User: How does this 73-residue minibinder sit on its target, a DUF4926 domain-containing protein from Bacillota?

Target: MKFKEFDTVKILANFTDDGVYEGEIGTILLAYTEPSEAYEIEVNNEDGTQKAQIVALPDQLELLRSSASIQSDVPDI

Starting binder: RRYRLRLISENEAEARTPDGSISVIARFDPETDTITELELDARYPVSDARLRAMLDFIARTLRVYLEYLARAA

Folding the sequences together gives this model.
């Protein structure tokens, strides 16, 4: 699977019926393997409330941050 | 609150808290748009509001998946 649960992704296509457009940020909730690879994505409003839950194909998503990536802590807080 | 989701079948899913302390397995009926069966496994009491939120999340997730399957057919 190209993405995993809780990855942060950029939406690369318009989901007009859901009010979600290219460039918006989403979070992977679930990965499907059948009938083919697909992802259920949560997209939130700026205030943190949920805007939509959509299904996107791997080609419609760009990885912004892996949930499993080791990110260095900000050294100086 | 983030919940971990697991698809069991096209009409059944599990939602868990990240630490695993609360798990809900629920079956969804797309014709009535309702949860028809549920199993709650929790280490401590779960408020009605939290249970409702977890069930709503399961129902929304399954509805979205079923719509995807119908579109892909």
């Amino acid at each position: 699977m190209k993405f995993k649960e809780f990855d942060t992704v950029k939406i690369l296509a318009n989901f007009t019926d859901d009010g979600v457009y290219e460039g918006e940020i989403g979070t992977i909730l679930l990965a499907y393997t059948e009938p083919s690879e697909a992802y259920e994505i949560e997209v939130n409003n700026e205030d943190g409330t949920q805007k939509a839950q959509i299904v996107a194909l791997p080609d419609q998503l760009e990885l912004l941050r892996s949930s499993a990536s080791i990110q260095s802590d900000v050294p100086d807080i | 609150r983030r919940y971990r989701l697991r698809l069991i079948s096209e009409n059944e899913a599990e939602a868990r808290t990240p630490d695993g302390s609360i798990s809900v397995i629920a079956r969804f009926d797309p014709e009535t748009d309702t949860i028809t069966e549920l199993e709650l496994d929790a280490r401590y009491p779960v408020s009605d509001a939290r249970l409702r939120a977890m069930l709503d999340f399961i129902a929304r997730t399954l509805r979205v998946y079923l719509e995807y399957l119908a579109r892909a057919a």

Expert: It uses its first strand and a helix. On the strand, Arg4 forms a salt bridge with target Glu5 and, like Arg2 in the preceding loop, rests on target Phe6. Binder Leu5 meets target Leu29, and binder Leu7 meets target Leu30 and Tyr32.

Along the helix, Phe57, Arg60, Thr61 and Val64 gather around target Gln53. Binder Tyr65 and Tyr68 lie against target Tyr32, and binder Ala72 reaches target Pro35. All structures and binding outcomes here are computed, and none has been measured.

User: Does the binder attach better after Leu7Pro?

Expert: No, it is predicted to attach far less well. Leucine lay against target Leu30 and Tyr32, while the variant has no reliable placement. Proline lacks a backbone amide hydrogen and probably distorts the strand.

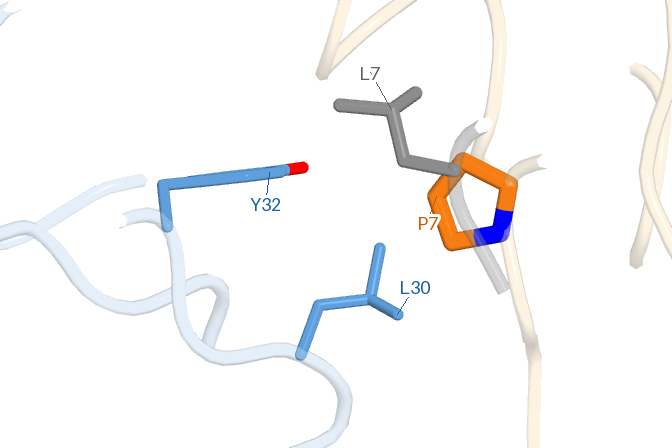
Leu7Pro beside target Leu30 and Tyr32, with the old side chain gray, the new one orange and target residues blue. Only one of the repeated predictions is pictured each time, with dashes for its possible hydrogen bonds; a bond that most other predictions lack is treated as absent in the text.

User: Is Tyr68Lys a gain-of-affinity swap?

Expert: No, predicted affinity falls sharply. This helix tyrosine covered target Tyr32, Pro35, Ala38 and Val55, and with lysine the docking becomes uncertain. A flexible, charged chain seems a poor substitute for a broad ring on that largely nonpolar patch.

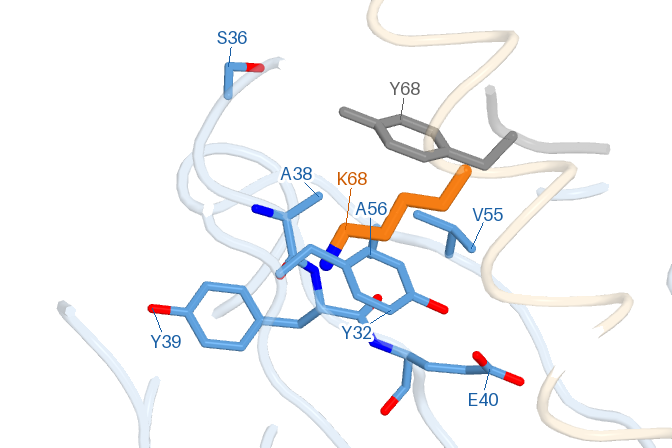
Tyr68Lys laid onto the earlier pose, with target residues including Tyr32, Ala38 and Val55.

User: Does Arg6Glu/Leu7Val impair binding?

Expert: No, predicted binding is left about intact. Strand position 6 only grazes target Leu30 with either charge, and valine keeps target Tyr32 while letting go of Leu30. Binder Val64 picks up target Val55, and binder Arg60 loses its hydrogen bond to target Gln53. The starting design remains the running best.

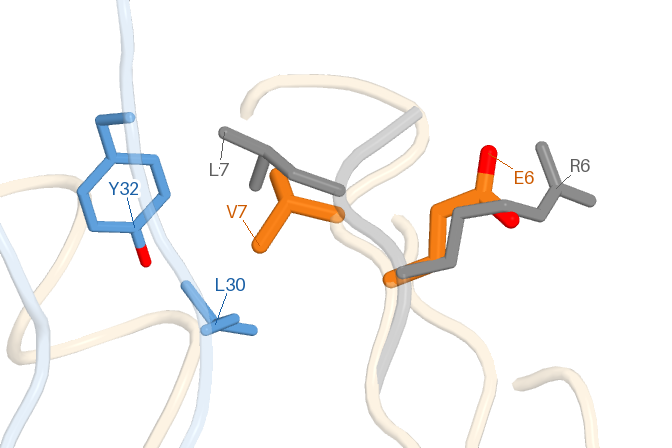
Arg6Glu/Leu7Val beside target Leu30 and Tyr32.

User: Does Leu7Arg make it attach better?

Expert: No, it is expected to attach less well, and no dependable bound arrangement emerges. Leucine offered target Leu30 and Tyr32 a compact nonpolar surface, which a long, charged arginine probably cannot match.

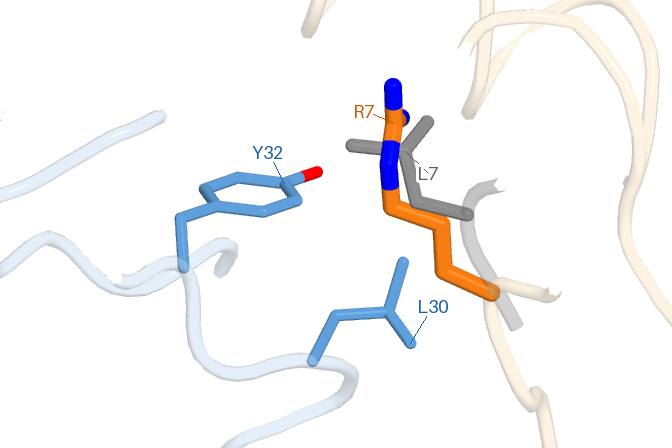
Leu7Arg with target Leu30 and Tyr32.

User: Does Tyr65Glu raise affinity?

Expert: No, it greatly reduces computed affinity. The helix loses a ring that leaned on target Tyr32, and the binder can no longer be placed with confidence. Repulsion from target Glu34 and Glu40 nearby may add to the cost.

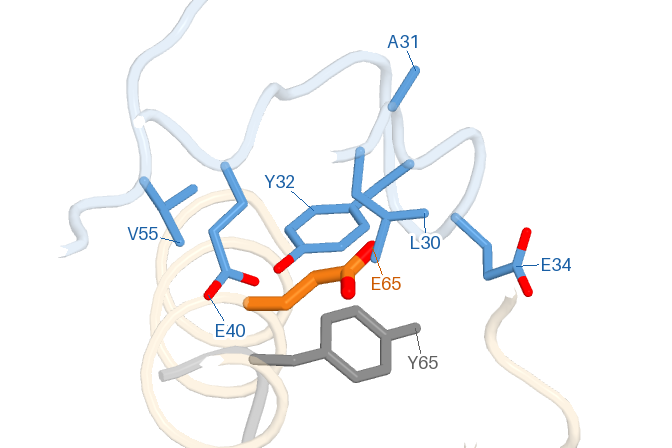
Tyr65Glu laid onto the earlier pose, near target Tyr32, Glu34 and Glu40.

User: Does Glu10Thr impair binding?

Expert: No, it improves predicted binding and gives a new running best. Neither residue at this loop position makes steady contact with the target, so the contacts do not explain the gain. Removing a negative charge might help against an acidic target.

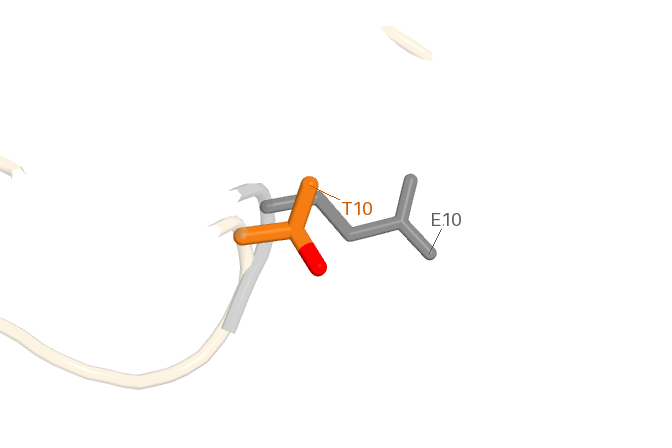
Glu10Thr, with no target residue close enough to draw.

User: With Thr10 carried forward, does Leu7Ile/Tyr65Ile improve attachment?

Expert: No, modelled attachment is far poorer, with no trustworthy pose. In the running best, binder Leu7 only brushes target Leu30 and Tyr32, while binder Tyr65 presses against that same tyrosine. Losing the ring is a plausible cause, but this step cannot separate the two swaps.

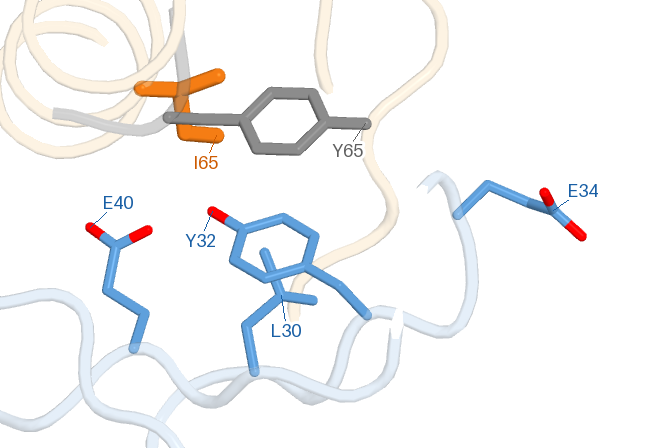
Tyr65Ile with target Leu30, Tyr32, Glu34 and Glu40.

User: Is Ala13Leu a gain-of-affinity swap?

Expert: Yes, predicted affinity improves, and Leu13 joins the running best. Alanine on the second strand had no steady target contact, and leucine just reaches target Leu30. Binder Thr61 now rests against target Glu40, and binder Tyr65 gains a hydrogen bond to the backbone of target Glu34. Binder Leu5 and Arg60 lose packing against target Leu30 and Gln50, respectively. The larger side chain may work by adjusting how the helix sits.

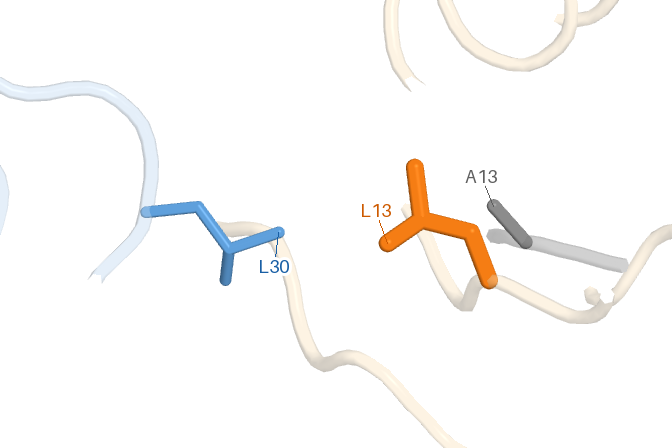
Ala13Leu beside target Leu30.

User: Does Arg4Ile impair binding?

Expert: No, binding is predicted to stay about the same, and the swap is not kept. Isoleucine holds on to target Phe6 but gives up the packing and salt bridge with target Glu5. That bridge therefore looks dispensable, as charge pairs exposed to water often are.

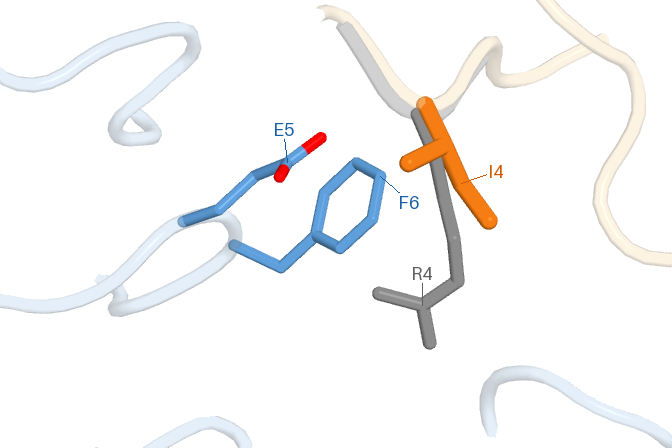
Arg4Ile with target Glu5 and Phe6.

User: Does the binder attach better after Arg2Tyr?

Expert: No, it is expected to attach about as before. Arginine in this loop touched only target Phe6. Tyrosine adds packing against target Thr27, Leu29 and Glu42, plus hydrogen bonds to target Thr27, Glu42 and Asn44. The contacts do not explain why this brings no clear gain, and the running best keeps Arg2.

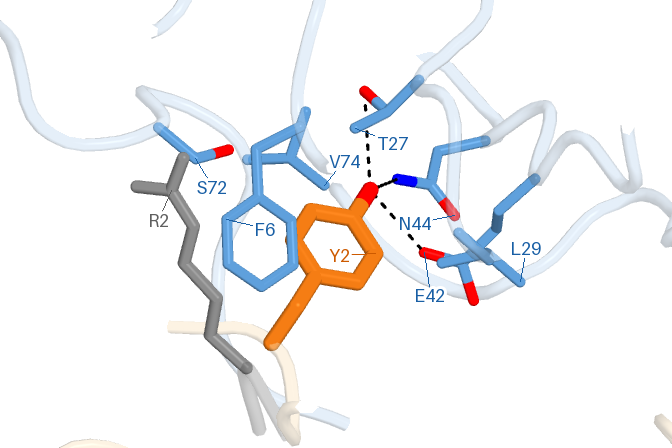
Arg2Tyr with target residues including Phe6, Thr27, Leu29, Glu42 and Asn44.

User: Does Arg4Val/Leu7Trp increase affinity?

Expert: No, computed affinity drops steeply. Valine keeps target Phe6 but loses Glu5, and tryptophan lies on target Leu30, whereas leucine lay on Tyr32. Binder Leu5 and Tyr65 lose their hydrogen bonds to target Glu5 and Glu34, and binder Thr61 leaves target Glu40, although binder Leu5 and Arg60 regain some packing. Since isoleucine was tolerated at position 4, tryptophan's bulk is the likelier cause, but neither swap is tested alone.

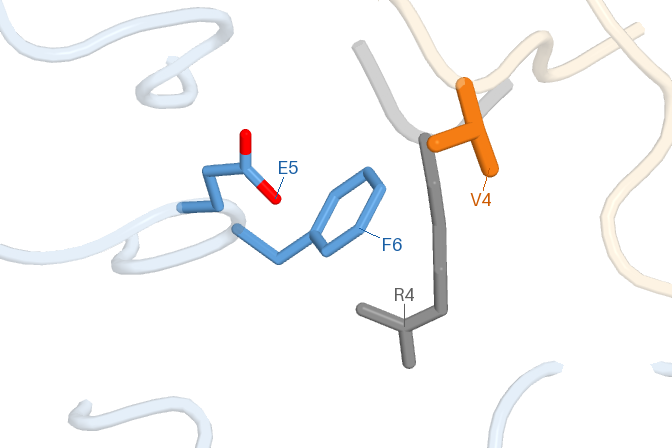
Arg4Val with target Glu5 and Phe6.

User: Does Arg4His impair binding?

Expert: No, it improves modelled binding, so His4 enters the running best. Histidine still lies against target Glu5 and Phe6, with a hydrogen bond to Glu5 replacing the salt bridge. Binder Leu5 loses its backbone hydrogen bond to that glutamate. A compact polar ring may suit a site where an acid adjoins an aromatic residue.

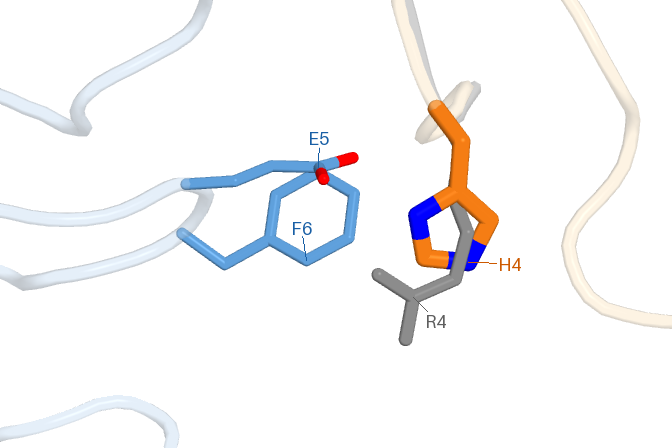
Arg4His beside target Glu5 and Phe6.

User: From there, does His4Phe make it attach better?

Expert: No, it is predicted to attach less well. Phenylalanine keeps the packing on target Glu5 and Phe6, and the backbone hydrogen bond from binder Leu5 returns, but histidine's own bond to Glu5 is gone. This suggests that histidine's advantage involves its polar nitrogens as well as its ring shape.

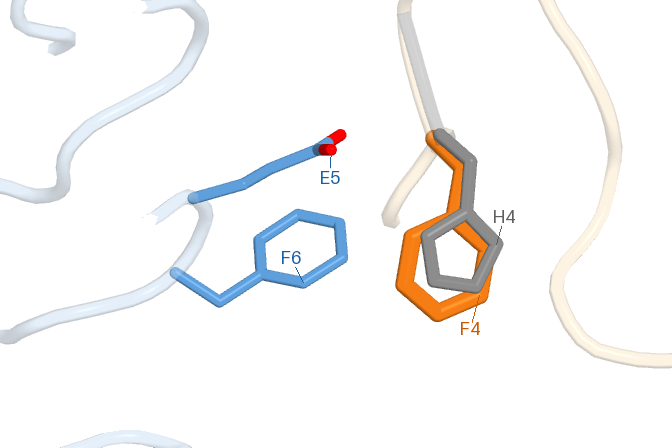
His4Phe beside target Glu5 and Phe6.

User: Is Phe57Leu a gain-of-affinity swap?

Expert: No, predicted affinity is essentially unchanged. Phenylalanine on the helix met target Leu29 and Gln53, whereas leucine only skims Gln53, and binder Leu5 also loses target Leu29. That packing appears to contribute little, though Phe57 stays in the running best.

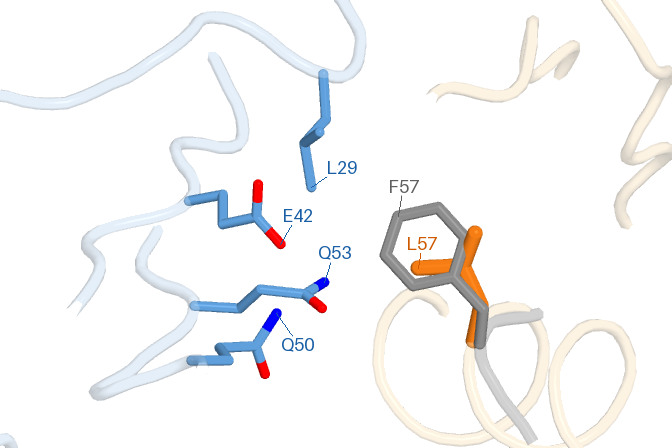
Phe57Leu with target Leu29, Glu42, Gln50 and Gln53.

User: Does Ala72Leu impair binding?

Expert: No, computed binding holds about level. Leucine turns a glancing contact with target Pro35 into fuller packing, but at the end of the helix it may remain too exposed to matter. The swap is not carried forward.

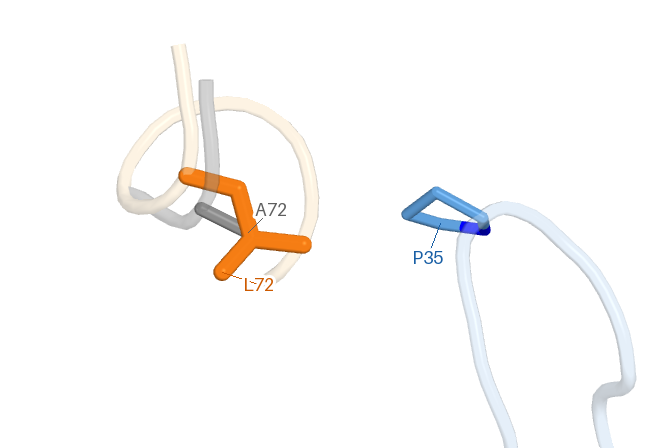
Ala72Leu beside target Pro35.

User: Does the binder attach better with Tyr65His?

Expert: No, predicted attachment is much weaker. Histidine still lies on target Tyr32 but loses the hydrogen bond to the backbone of target Glu34, and new packing between binder Ala72 and target Pro35 does not compensate. Tyrosine's larger ring and the reach of its hydroxyl probably both matter.

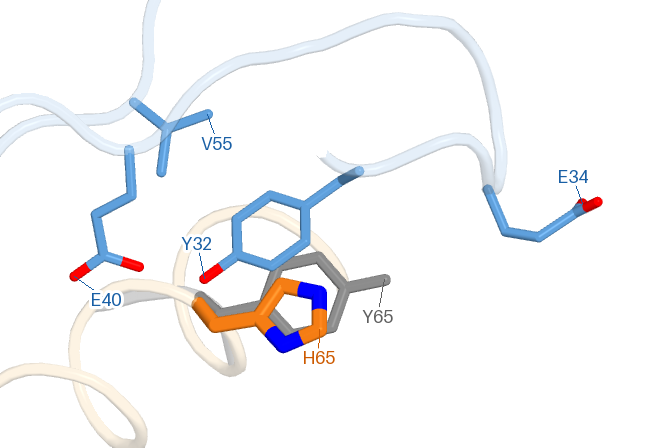
Tyr65His with target Tyr32, Glu34, Glu40 and Val55.

User: Does Tyr68Gln raise affinity?

Expert: No, expected affinity is far lower, and the bound position becomes uncertain. In the running best, tyrosine covers target Pro35, Ala38 and Val55. Neutral glutamine fares badly as lysine did, which points to the missing ring more than to charge.

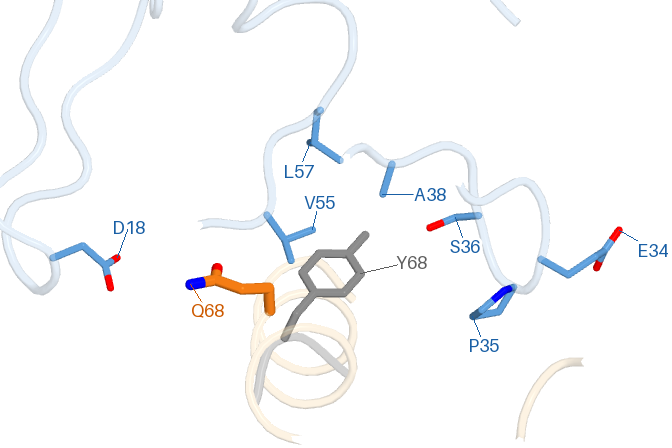
Tyr68Gln with target residues including Pro35, Ala38 and Val55.

User: Does Pro18Leu/Glu31Arg impair binding?

Expert: No, predicted binding improves, and both loop swaps join the running best. Leucine reaches target Phe6, where proline had no steady contact. Position 31 makes no lasting contact before or after, though reversing its charge could suit the acidic target. This step does not show which swap is responsible.

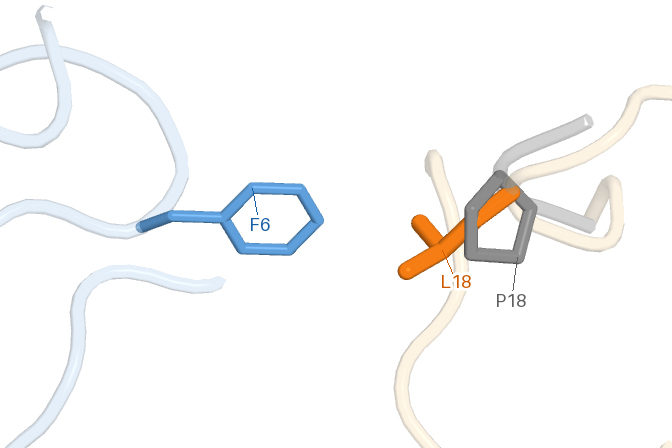
Pro18Leu beside target Phe6.

User: Does it attach better after Thr61Asp?

Expert: No, it is predicted to attach far less well, with no convincing bound arrangement. The helix threonine sat against target Glu40 and hydrogen-bonded to target Gln53. Aspartate would put a negative charge beside that glutamate, so repulsion is a likely explanation.

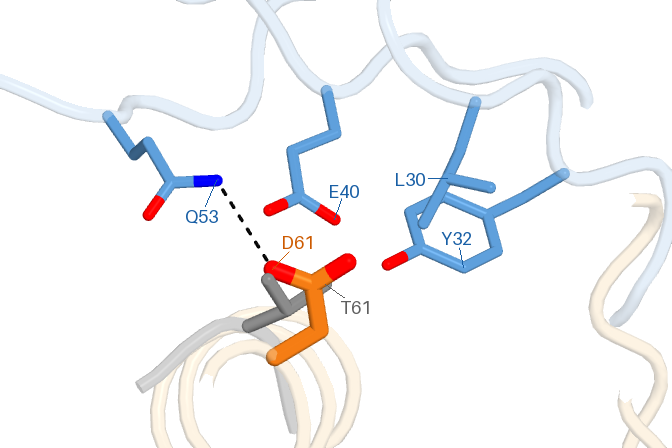
Thr61Asp with target Leu30, Tyr32, Glu40 and Gln53.

User: Which design comes out best overall?

Expert: The one carrying Arg4His/Glu10Thr/Ala13Leu/Pro18Leu/Glu31Arg. It is predicted to bind far better than the start, and its interface is modelled with confidence.

Final binder: RRYHLRLISTNELEARTLDGSISVIARFDPRTDTITELELDARYPVSDARLRAMLDFIARTLRVYLEYLARAA

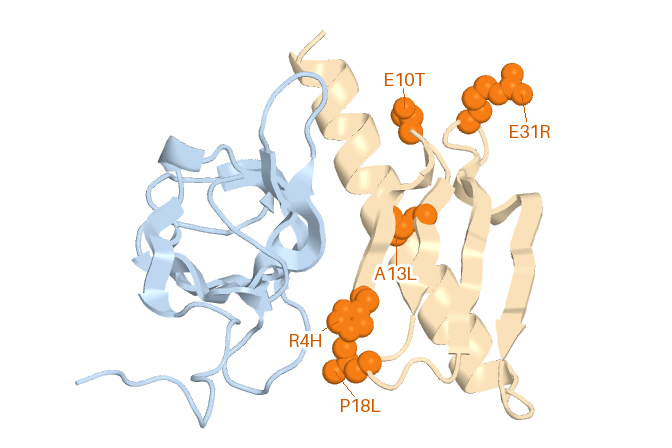
The final complex, with the target pale blue, the binder pale orange and side chains that differ from the start as orange spheres.

User: What does this target want from a binder?

Expert: The predictions favor a helix anchored by two tyrosines. Binder Tyr65 lies on target Tyr32 and bonds to the backbone of target Glu34, while binder Tyr68 covers target Pro35, Ala38 and Val55. Neutral threonine suits binder position 61, beside target Glu40 and Gln53. Binder Arg60 and Val64 also line this face, but are never varied.

On the strand, they favor histidine at position 4, against target Glu5 and Phe6, and a modest nonpolar residue such as leucine at position 7, against target Tyr32. They also favor binder Thr10, Leu13, and Leu18 together with Arg31. Extra contacts at binder positions 2 and 72 bring no clear predicted gain, and position 57 tolerates leucine.

They argue against replacing either anchoring tyrosine, putting an acid at position 61, or placing proline, arginine or possibly a bulky tryptophan at position 7.